# Antibody mutations at the surface of a FeoA-like domain

The target is a ferrous iron transporter FeoA-like domain-containing protein: MIKTLDNLKQGENGVISAFKGKGEVRKHLMEMGLVRGSDIKVERVAPLGDPIEVKIKGYSLSLRKEDAKKIEIEIA

The starting binder is an antibody Fv: VH: QVQLVQSGAEVKKPGASVKVSCKASGYTFTGHLMHWVRQAPGQGLEWIGWIFPASGLTYYNQKFKNRVTMTRDTSTSTAYMELSRLRSEDTAVYYCAREVLIKPVYSYALDIWGQGTTLTVSS VL: DIQMTQSPSSLSASVGDRVTITCKASQSLGDDDFSNLNWYQQKPGKAPKLLIYAASNLESGVPSRFSGSGSGTDFTLTISPVQAEDFATYYCQQNYGLAYTFGAGTKLELK

This is the structural model for those sequences.
């Protein structure tokens, strides 16, 4: 099952499968360490759904909802 | 120089298992997905799955999900693919291939391939 | 799963010809400015070799007589002019998401 990262709830995890948007958006996200095949877990979602804190490669990263919408996650 | 060197040819009987190795050199093994792809005689390429060496995470083609196991040894930079309950239809050349993220486009491709390992399954 | 339909299955050409191979995906492989579609060349007894990535970008060392085009679901590999060393089998491959799919291949034969 595929969802965008902004649609994952706190505690959900999956594997980064694809990126939406223009090449500059993909470049930006990949430079933040968001690469295909990596495990990602939503650790905290702020009250309005923005920002979204995730754990990836052993570190925490805070994402704007607009960026999270561009990240497709495969859920087991 | 970036290189993938695979183990030698195998001959197996139906019902057996085979384990193929793929030794990587010349690059950071843990930084790239490793794919496995097979090709039956006279046929096209068939994707089997991948492993991420850093985590050991795997993703398999559903066709093989119950018979394939991919592992790696990061200390020797070697990926492995084991296929169980072999059938004659598993006769093929098995390739490992490195996935790379190609900049500045930020696109993935299989840029380096092993030489292939021939598996023959016959009674 | 994303299906990849490649045509023709084989074709014959002479050195100097222009040839076109097509690949159609069962769903869009990306946006207008980026496509998750690669092309590979394979000669008998050899591993496949990357030719084109992201639909239209030549891999290092690939001659400019190879070109790729297309977006969405429809993609084309063009070889012009065909050289003697180009007689091989060509595969398209989608890399959208985590599962990859190859086309069935197109064998380019000397006429």
């Amino acid at each position: 099952m595929i969802k965008t990262l902004d649609n994952l709830k706190q505690g959900e995890n999956g594997v980064i499968s694809a990126f939406k948007g223009k090449g500059e958006v993909r470049k930006h996200l990949m430079e933040m360490g968001l690469v295909r095949g990596s495990d990602i877990k939503v650790e905290r979602v702020a009250p309005l759904g923005d920002p979204i804190e995730v754990k990836i490669k052993g570190y925490s990263l805070s994402l704007r909802k607009e960026d999270a919408k561009k990240i497709e996650i495969e859920i087991a | 120089q970036v290189q993938l060197v695979q183990s030698g040819a195998e001959v197996k009987k139906p019902g057996a298992s085979v384990k193929v190795s793929c030794k990587a050199s010349g690059y950071t093994f843990t930084g790239h997905l490793m794919h496995w792809v097979r090709q039956a005689p006279g046929q096209g390429l068939e994707w089997i799955g991948w492993i991420f060496p850093a985590s050991g995470l795997t993703y398999y083609n559903q066709k093989f999900k119950n018979r394939v196991t991919m592992t790696r040894d990061t200390s020797t930079s070697t990926a492995y693919m084991e296929l169980s309950r072999l059938r004659s239809e598993d006769t093929a050349v098995y390739y490992c291939a490195r996935e790379v993220l190609i900049k500045p486009v930020y696109s993935y491709a299989l840029d380096i391939w092993g030489q292939g390992t021939t598996l023959t399954v016959s009674s | 799963d994303i299906q990849m339909t490649q045509s023709p299955s084989s074709l014959s050409a002479s050195v100097g010809d222009r040839v076109t191979i097509t690949c159609k995906a069962s769903q869009s492989l990306g946006d207008d400015d980026f496509s998750n579609l690669n092309w590979y060349q394979q000669k008998p007894g050899k591993a496949p070799k990357l030719l084109i990535y992201a639909a239209s970008n030549l891999e290092s060392g690939v001659p400019s007589r190879f070109s790729g085009s297309g977006s969405g679901t429809d993609f084309t590999l063009t070889i012009s002019p065909v050289q003697a060393e180009d007689f091989a089998t060509y595969y398209c491959q989608q890399n959208y998401g985590l599962a990859y799919t190859f086309g069935a291949g197109t064998k380019l034969e000397l006429k």

The site centers on a target loop, V35 and R36. Beside it lie a helix bearing R26, K27, M30 and E31, and strands bearing V15, S17, G37, D39, E72 and E74.

All structures and binding effects described here are computed, and none is measured. Each mutant is compared with the reference, the best design so far. Antibody residues are labeled heavy-chain or light-chain and numbered sequentially along each chain.

## Light-chain N36→D

What happens when light-chain N36→D puts a negative charge in CDR-L1? The mutant ranks worse. The asparagine makes no consistent contact with the target, and the mutant cannot be placed reliably, so the contacts leave this loss unexplained.

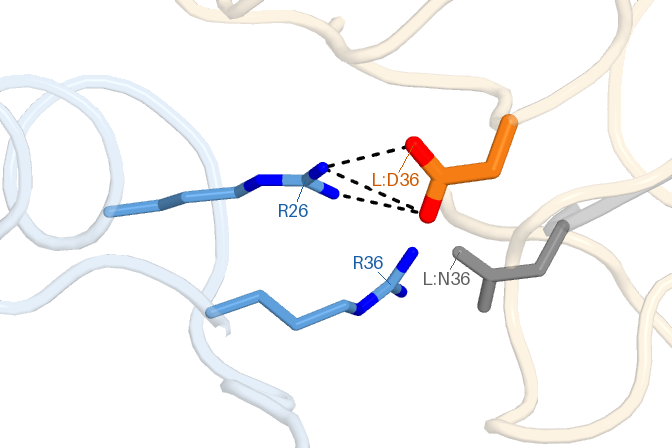
Light-chain N36→D is shown with target R26 and R36, the old side chain in gray, the new one in orange and the target's residues in blue. Dashes in these pictures mark polar contacts in a single prediction; some don't hold up in repeat predictions, and the text doesn't count them.

## Heavy-chain E99→G

What follows when heavy-chain E99→G removes a side chain from CDR-H3? The mutation is predicted to impair binding severely. The glutamate forms a salt bridge with target R36, which glycine cannot do. No dependable model of the mutant complex emerges, but losing that charge pairing is a likely cause, perhaps along with a looser loop.

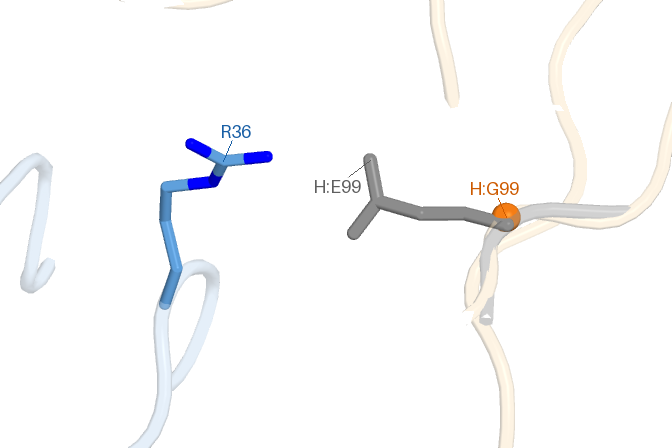
Heavy-chain E99→G appears beside target R36, with the mutant overlaid on the reference pose.

## Heavy-chain Y108→F and light-chain F34→I

How does heavy-chain Y108→F in CDR-H3 fare alongside light-chain F34→I in CDR-L1? The pair ranks worse. The tyrosine lies against target R36 and hydrogen-bonds to its backbone, while light-chain F34 rests on target R26. One mutation removes a hydroxyl and the other an aromatic ring. Either could matter, and the mutant's placement is too uncertain to offer a clue.

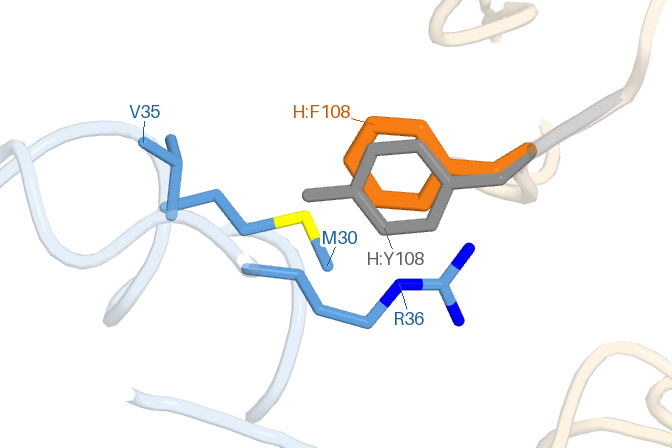
Heavy-chain Y108→F is superimposed on the reference pose near target M30, V35 and R36.

## Heavy-chain Y108→I

And what of heavy-chain Y108→I on its own? It ranks far worse, with no reliable bound arrangement. Isoleucine is hydrophobic, but it has neither a flat ring to lay against target R36 nor a hydroxyl to offer its backbone. This suggests that the position needs more than a greasy side chain.

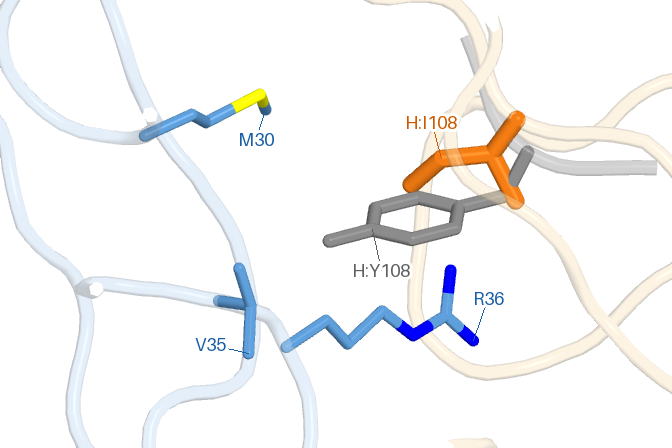
Heavy-chain Y108→I is drawn with target M30, V35 and R36.

## Heavy-chain E99→P and light-chain F34→L

Where do heavy-chain E99→P and light-chain F34→L take the design? Together they are predicted to impair binding greatly. Proline cannot keep the salt bridge to target R36 and may distort CDR-H3, while leucine replaces the ring that meets target R26. The new contacts are uncertain. Given the glycine mutant, losing the glutamate could be enough, though leucine's share is unknown.

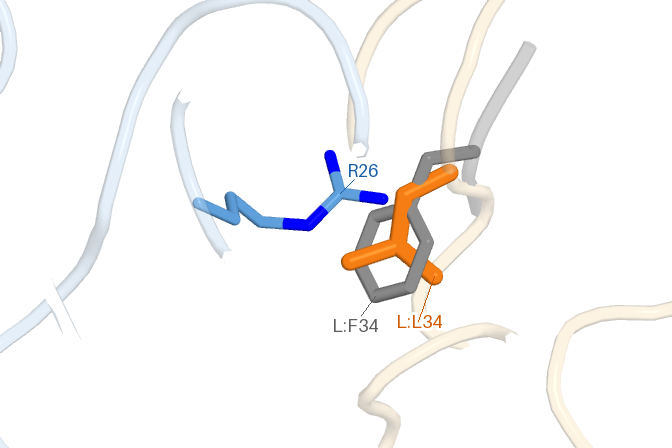
Light-chain F34→L is shown by target R26, with the mutant laid over the reference pose.

## Heavy-chain W50→Y and light-chain F34→T

What if two aromatics change at once, through heavy-chain W50→Y and light-chain F34→T? This mutant ranks far worse, and the starting design remains the reference. The CDR-H2 tryptophan covers target G37, where the absence of a side chain lets a ring approach the backbone. Smaller residues may cover target G37 and R26 less well, but there is no trustworthy pose to confirm it.

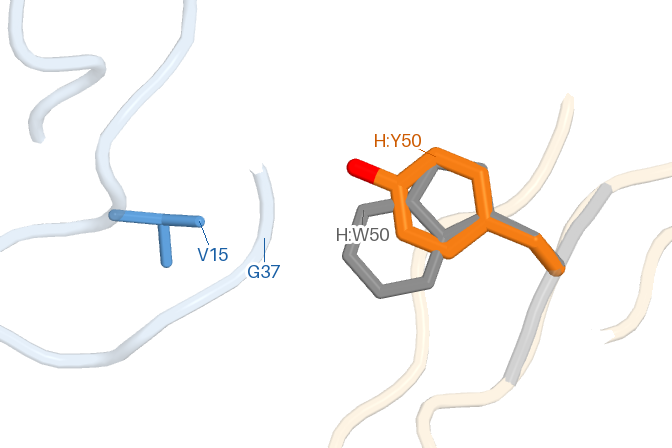
Heavy-chain W50→Y is overlaid on the reference pose beside target V15 and G37.

## Light-chain L98→S

What does a small polar residue do in CDR-L3, as in light-chain L98→S? It is predicted to improve binding greatly, and this mutant becomes the reference.

The leucine presses against target V15, S17, R36 and E74, a mostly polar group of neighbors. Serine instead hydrogen-bonds to target S17 and E72, and its backbone also bonds to E72. The likely lesson is that this patch prefers a hydrogen-bonding partner to hydrophobic bulk.

The antibody also shifts. Heavy-chain L33, W50 and F52 gain contact with target R36, S17 and G37, respectively, while heavy-chain Y59 leaves target E74 and heavy-chain L101 leaves target M30. Some of the benefit may come from this reseating.

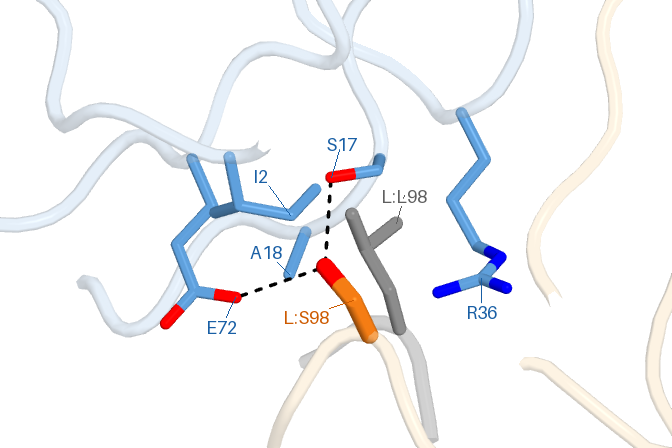
Light-chain L98→S is shown among target I2, S17, A18, R36 and E72, with the earlier binder overlaid on the new pose.

## Heavy-chain T58→R and light-chain Y100→W

How do two larger side chains, heavy-chain T58→R and light-chain Y100→W, compare with the reference? The mutant ranks better, and both mutations are carried forward. In CDR-H2, arginine only grazes target E74, as threonine does. In CDR-L3, tryptophan takes over the tyrosine's contact with target R36, and nearby light-chain S98 gains contact with target I2. A broader ring may suit the target arginine's flat, charged end, although neither mutation is tested alone.

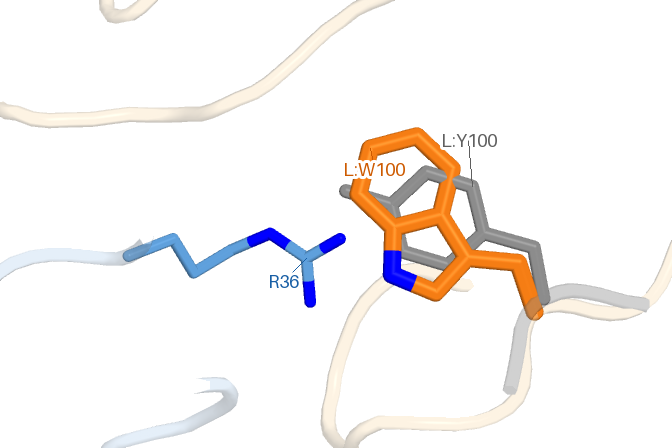
Light-chain Y100→W appears next to target R36.

## Light-chain F34→I and A99→P

What comes of pairing light-chain F34→I with light-chain A99→P? The combination is predicted to impair binding sharply. Isoleucine still meets target R26, and neither alanine nor proline steadily touches the target. Elsewhere, light-chain D33 gains a hydrogen bond to the backbone of target G23, but light-chain S98 loses its bond to target S17 and its contact with I2. Heavy-chain W50 also leaves target S17. Proline may disturb the neighboring serine in CDR-L3, though the isoleucine could contribute.

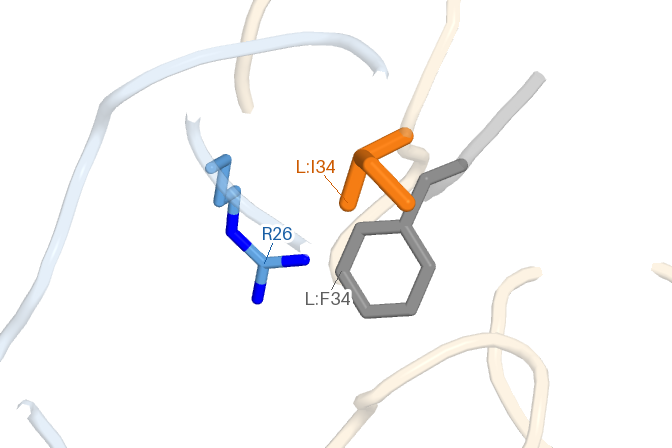
Light-chain F34→I is drawn beside target R26.

## Heavy-chain F52→K and L57→F

Which way do heavy-chain F52→K and L57→F, both in CDR-H2, move the design? They are predicted to improve binding, and both enter the reference.

Lysine keeps the old ring's contact with target G37, hydrogen-bonds to its backbone, reaches V15 and forms a salt bridge with D39. At heavy-chain position 57, leucine touches target V15 and A76, whereas phenylalanine also spreads over G14, E74 and I75. Heavy-chain L33 gains contact with target G37 too. Charge pairing and wider coverage of the strands both plausibly help, in proportions this mutant cannot reveal.

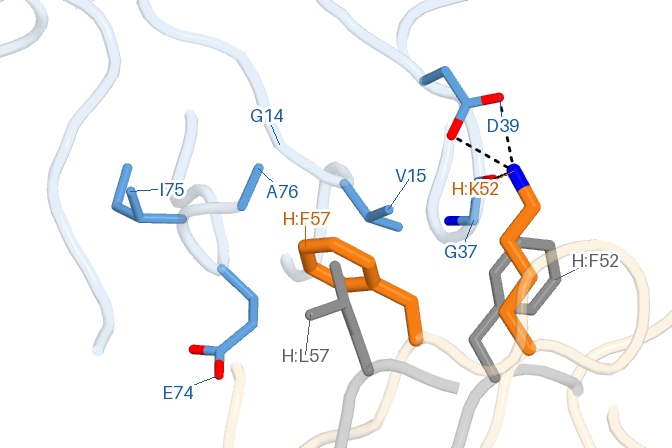
Heavy-chain L57→F and F52→K are shown with target G14, V15, G37, D39, E74, I75 and A76.

## Heavy-chain W50→E and P104→W

What is the effect of heavy-chain W50→E together with heavy-chain P104→W? The ranking hardly moves, so the reference stays. Glutamate exchanges the tryptophan's packing against target V15 and S17 for a salt bridge with R36. In CDR-H3, proline only brushes target K27, and its replacement finds no steady partner. Other contacts come and go, including a new hydrogen bond from heavy-chain Y106 to target E31, and the gains may simply offset the losses.

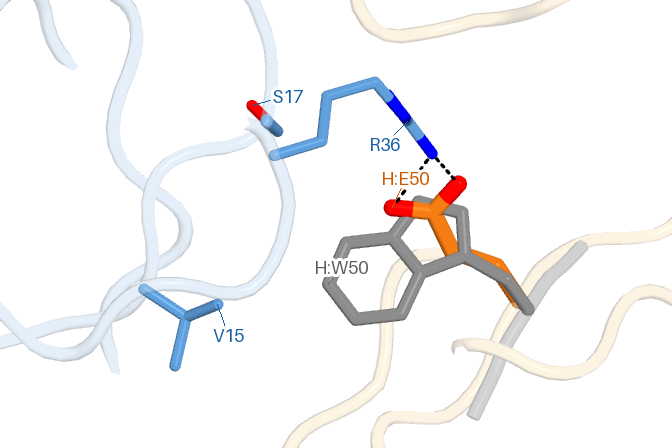
Heavy-chain W50→E appears with target V15, S17 and R36.

## Heavy-chain Y59→L and V105→Y

How does the interface respond to heavy-chain Y59→L in CDR-H2 and V105→Y in CDR-H3? Predicted binding is about the same, and neither is kept. Leucine retains the contact with target I2 and adds E74, while heavy-chain K52 and light-chain S98 shed some contacts. Heavy-chain position 105 bonds to target R26 through its backbone in both designs, which may explain why a different side chain is accepted.

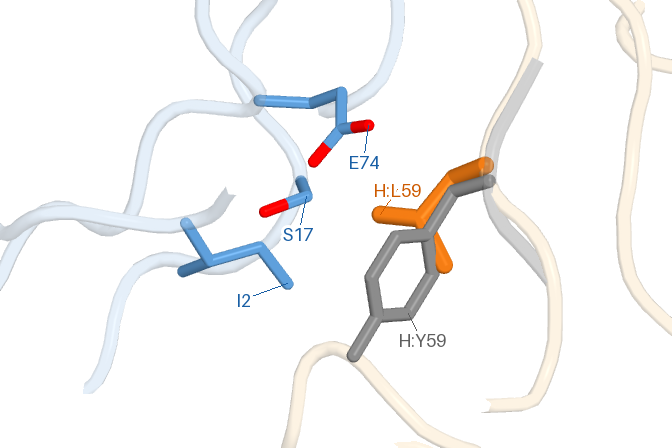
Heavy-chain Y59→L is drawn near target I2, S17 and E74.

## Heavy-chain Y106→D and light-chain Y96→Q

What happens when heavy-chain Y106→D and light-chain Y96→Q replace two tyrosines? The mutant ranks worse. The CDR-H3 tyrosine lies along the target helix over K27, M30 and E31. Aspartate keeps the backbone bond to target R26 but rests only on M30, and heavy-chain V105 and light-chain S98 lose backbone bonds. The CDR-L3 glutamine preserves contact with target K20, so reduced helix coverage is a plausible but unproven cause.

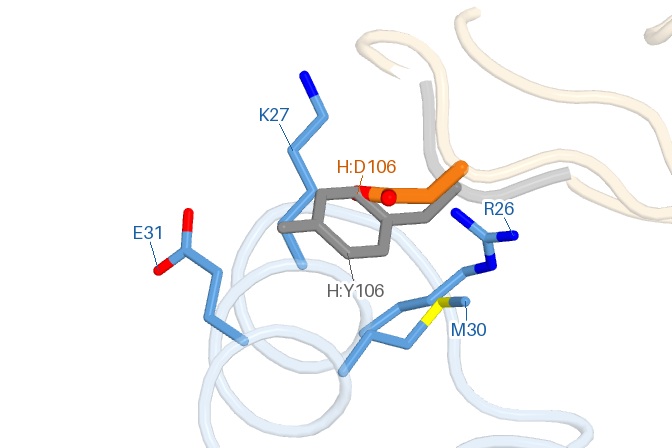
Heavy-chain Y106→D is shown against target R26, K27, M30 and E31.

## Heavy-chain Y59→E and light-chain Y96→F

Where does a mutant with heavy-chain Y59→E and light-chain Y96→F land? It ranks about level with the reference and is not carried forward. Glutamate keeps the contact with target I2 and also meets E74, bringing like charges close, while phenylalanine retains the contact with target K20. Any repulsion seems to be mild or compensated, perhaps by a new backbone bond from heavy-chain P104 to target K27.

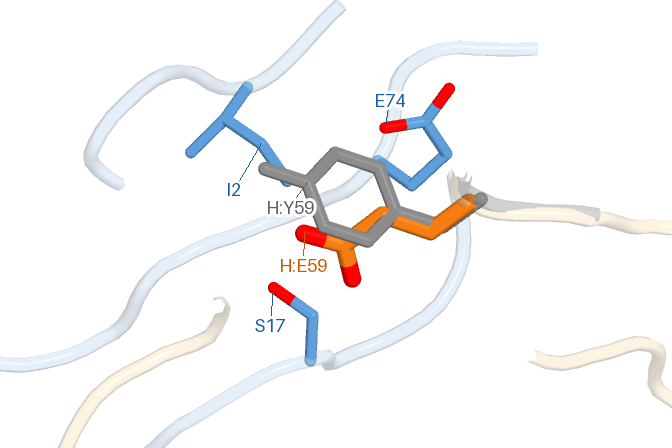
Heavy-chain Y59→E appears alongside target I2, S17 and E74.

## Heavy-chain E99→D and L101→D

What do two aspartates in CDR-H3, heavy-chain E99→D and L101→D, bring? They are predicted to impair binding heavily. The first preserves the charge but is one carbon shorter, and it scarcely reaches target R36, losing the salt bridge. The second gives up most of leucine's hydrophobic contact with target V35. Heavy-chain V105 and Y106 also lose their backbone bonds to target R26. Reach and fit appear to matter as well as charge, though the two mutations cannot be weighed separately.

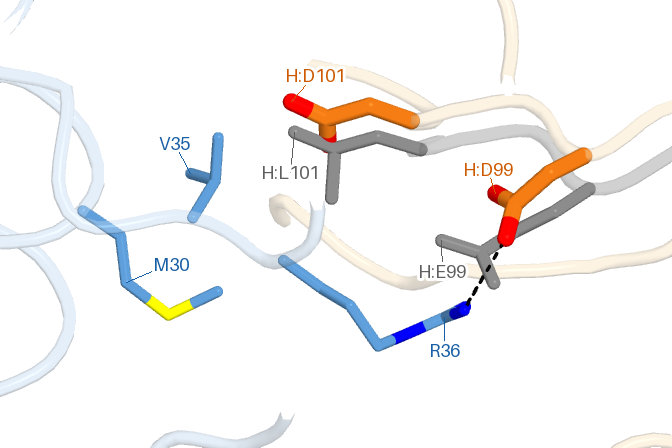
Heavy-chain E99→D and L101→D are drawn with target M30, V35 and R36.

## Heavy-chain Y106→F

What does removing a single hydroxyl through heavy-chain Y106→F do? It leaves predicted binding essentially unchanged, and the reference keeps its tyrosine. Phenylalanine holds the backbone bond to target R26 and still covers M30 and E31, though no longer K27. The hydroxyl therefore seems dispensable, with the ring probably doing most of the side chain's work.

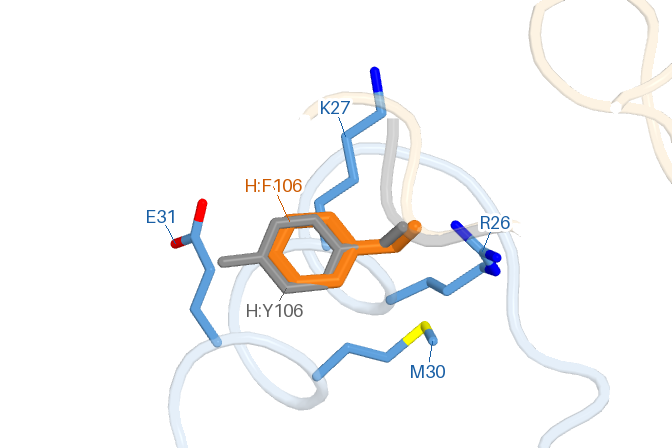
Heavy-chain Y106→F is shown beside target R26, K27, M30 and E31.

## Light-chain Y96→Q and S98→D

How does CDR-L3 fare with light-chain Y96→Q and S98→D? The mutant ranks far worse. Glutamine only skims target A18 and K20, where tyrosine sits against K20. Aspartate keeps the hydrogen bond to target S17 but loses serine's bonds to E72 and sets a negative charge beside that glutamate. Repulsion is a likely contributor, possibly compounded by the looser contact at target K20.

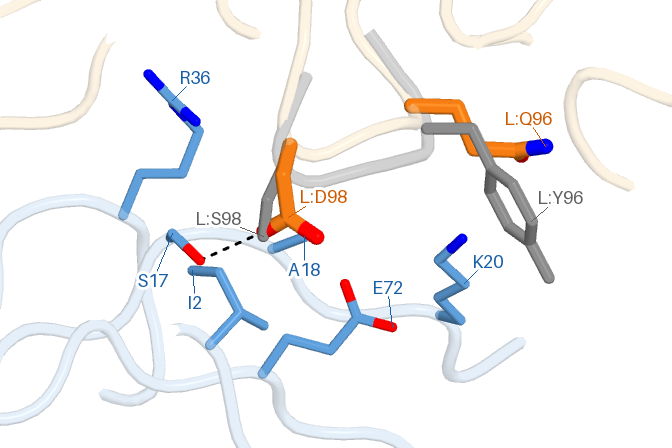
Light-chain S98→D and Y96→Q appear with target I2, S17, A18, K20, R36 and E72.

## The resulting design and the target's preferences

The best design of the series carries light-chain L98→S and Y100→W with heavy-chain F52→K, L57→F and T58→R, and it ranks far better than the start.

Its sequence is: VH: QVQLVQSGAEVKKPGASVKVSCKASGYTFTGHLMHWVRQAPGQGLEWIGWIKPASGFRYYNQKFKNRVTMTRDTSTSTAYMELSRLRSEDTAVYYCAREVLIKPVYSYALDIWGQGTTLTVSS VL: DIQMTQSPSSLSASVGDRVTITCKASQSLGDDDFSNLNWYQQKPGKAPKLLIYAASNLESGVPSRFSGSGSGTDFTLTISPVQAEDFATYYCQQNYGSAWTFGAGTKLELK

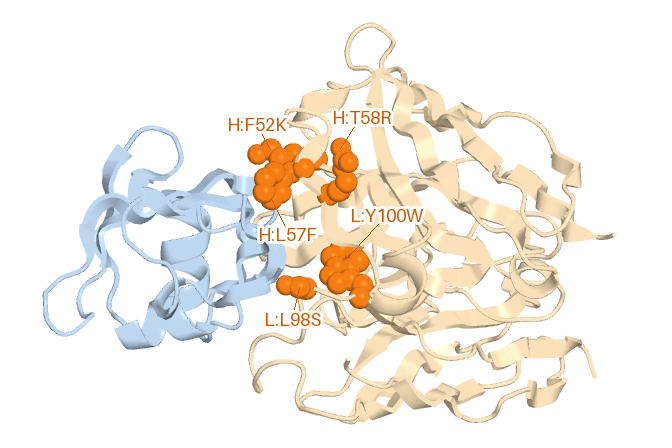
The whole final complex is shown with the target in pale blue, the binder in pale orange and the side chains that differ from the start as orange spheres.

Around target R36, the predictions favor a long acidic side chain among aromatic rings. Heavy-chain E99 supplies the salt bridge, heavy-chain Y108 adds packing and a bond to the target backbone, and light-chain W100 offers a broad ring. Next door, hydrophobic heavy-chain L101 meets target V35.

On the strands, they favor a small, neutral hydrogen-bonding residue at light-chain 98, facing target S17 and E72. They also favor the combination of lysine at heavy-chain 52, which reaches target D39, and phenylalanine at heavy-chain 57. Along the helix, either tyrosine or phenylalanine serves at heavy-chain 106. Heavy-chain 59 and 105 look more permissive, at least in the pairs tried.

The predictions argue against removing heavy-chain E99 or exchanging heavy-chain Y108 for isoleucine. Paired mutations add more tentative warnings against aspartate at heavy-chain 99, 101 or 106, an acid at light-chain 98 and proline at light-chain 99. Every mutant that replaces light-chain F34 also ranks lower, always with a second mutation present, so keeping that ring against target R26 is the cautious choice.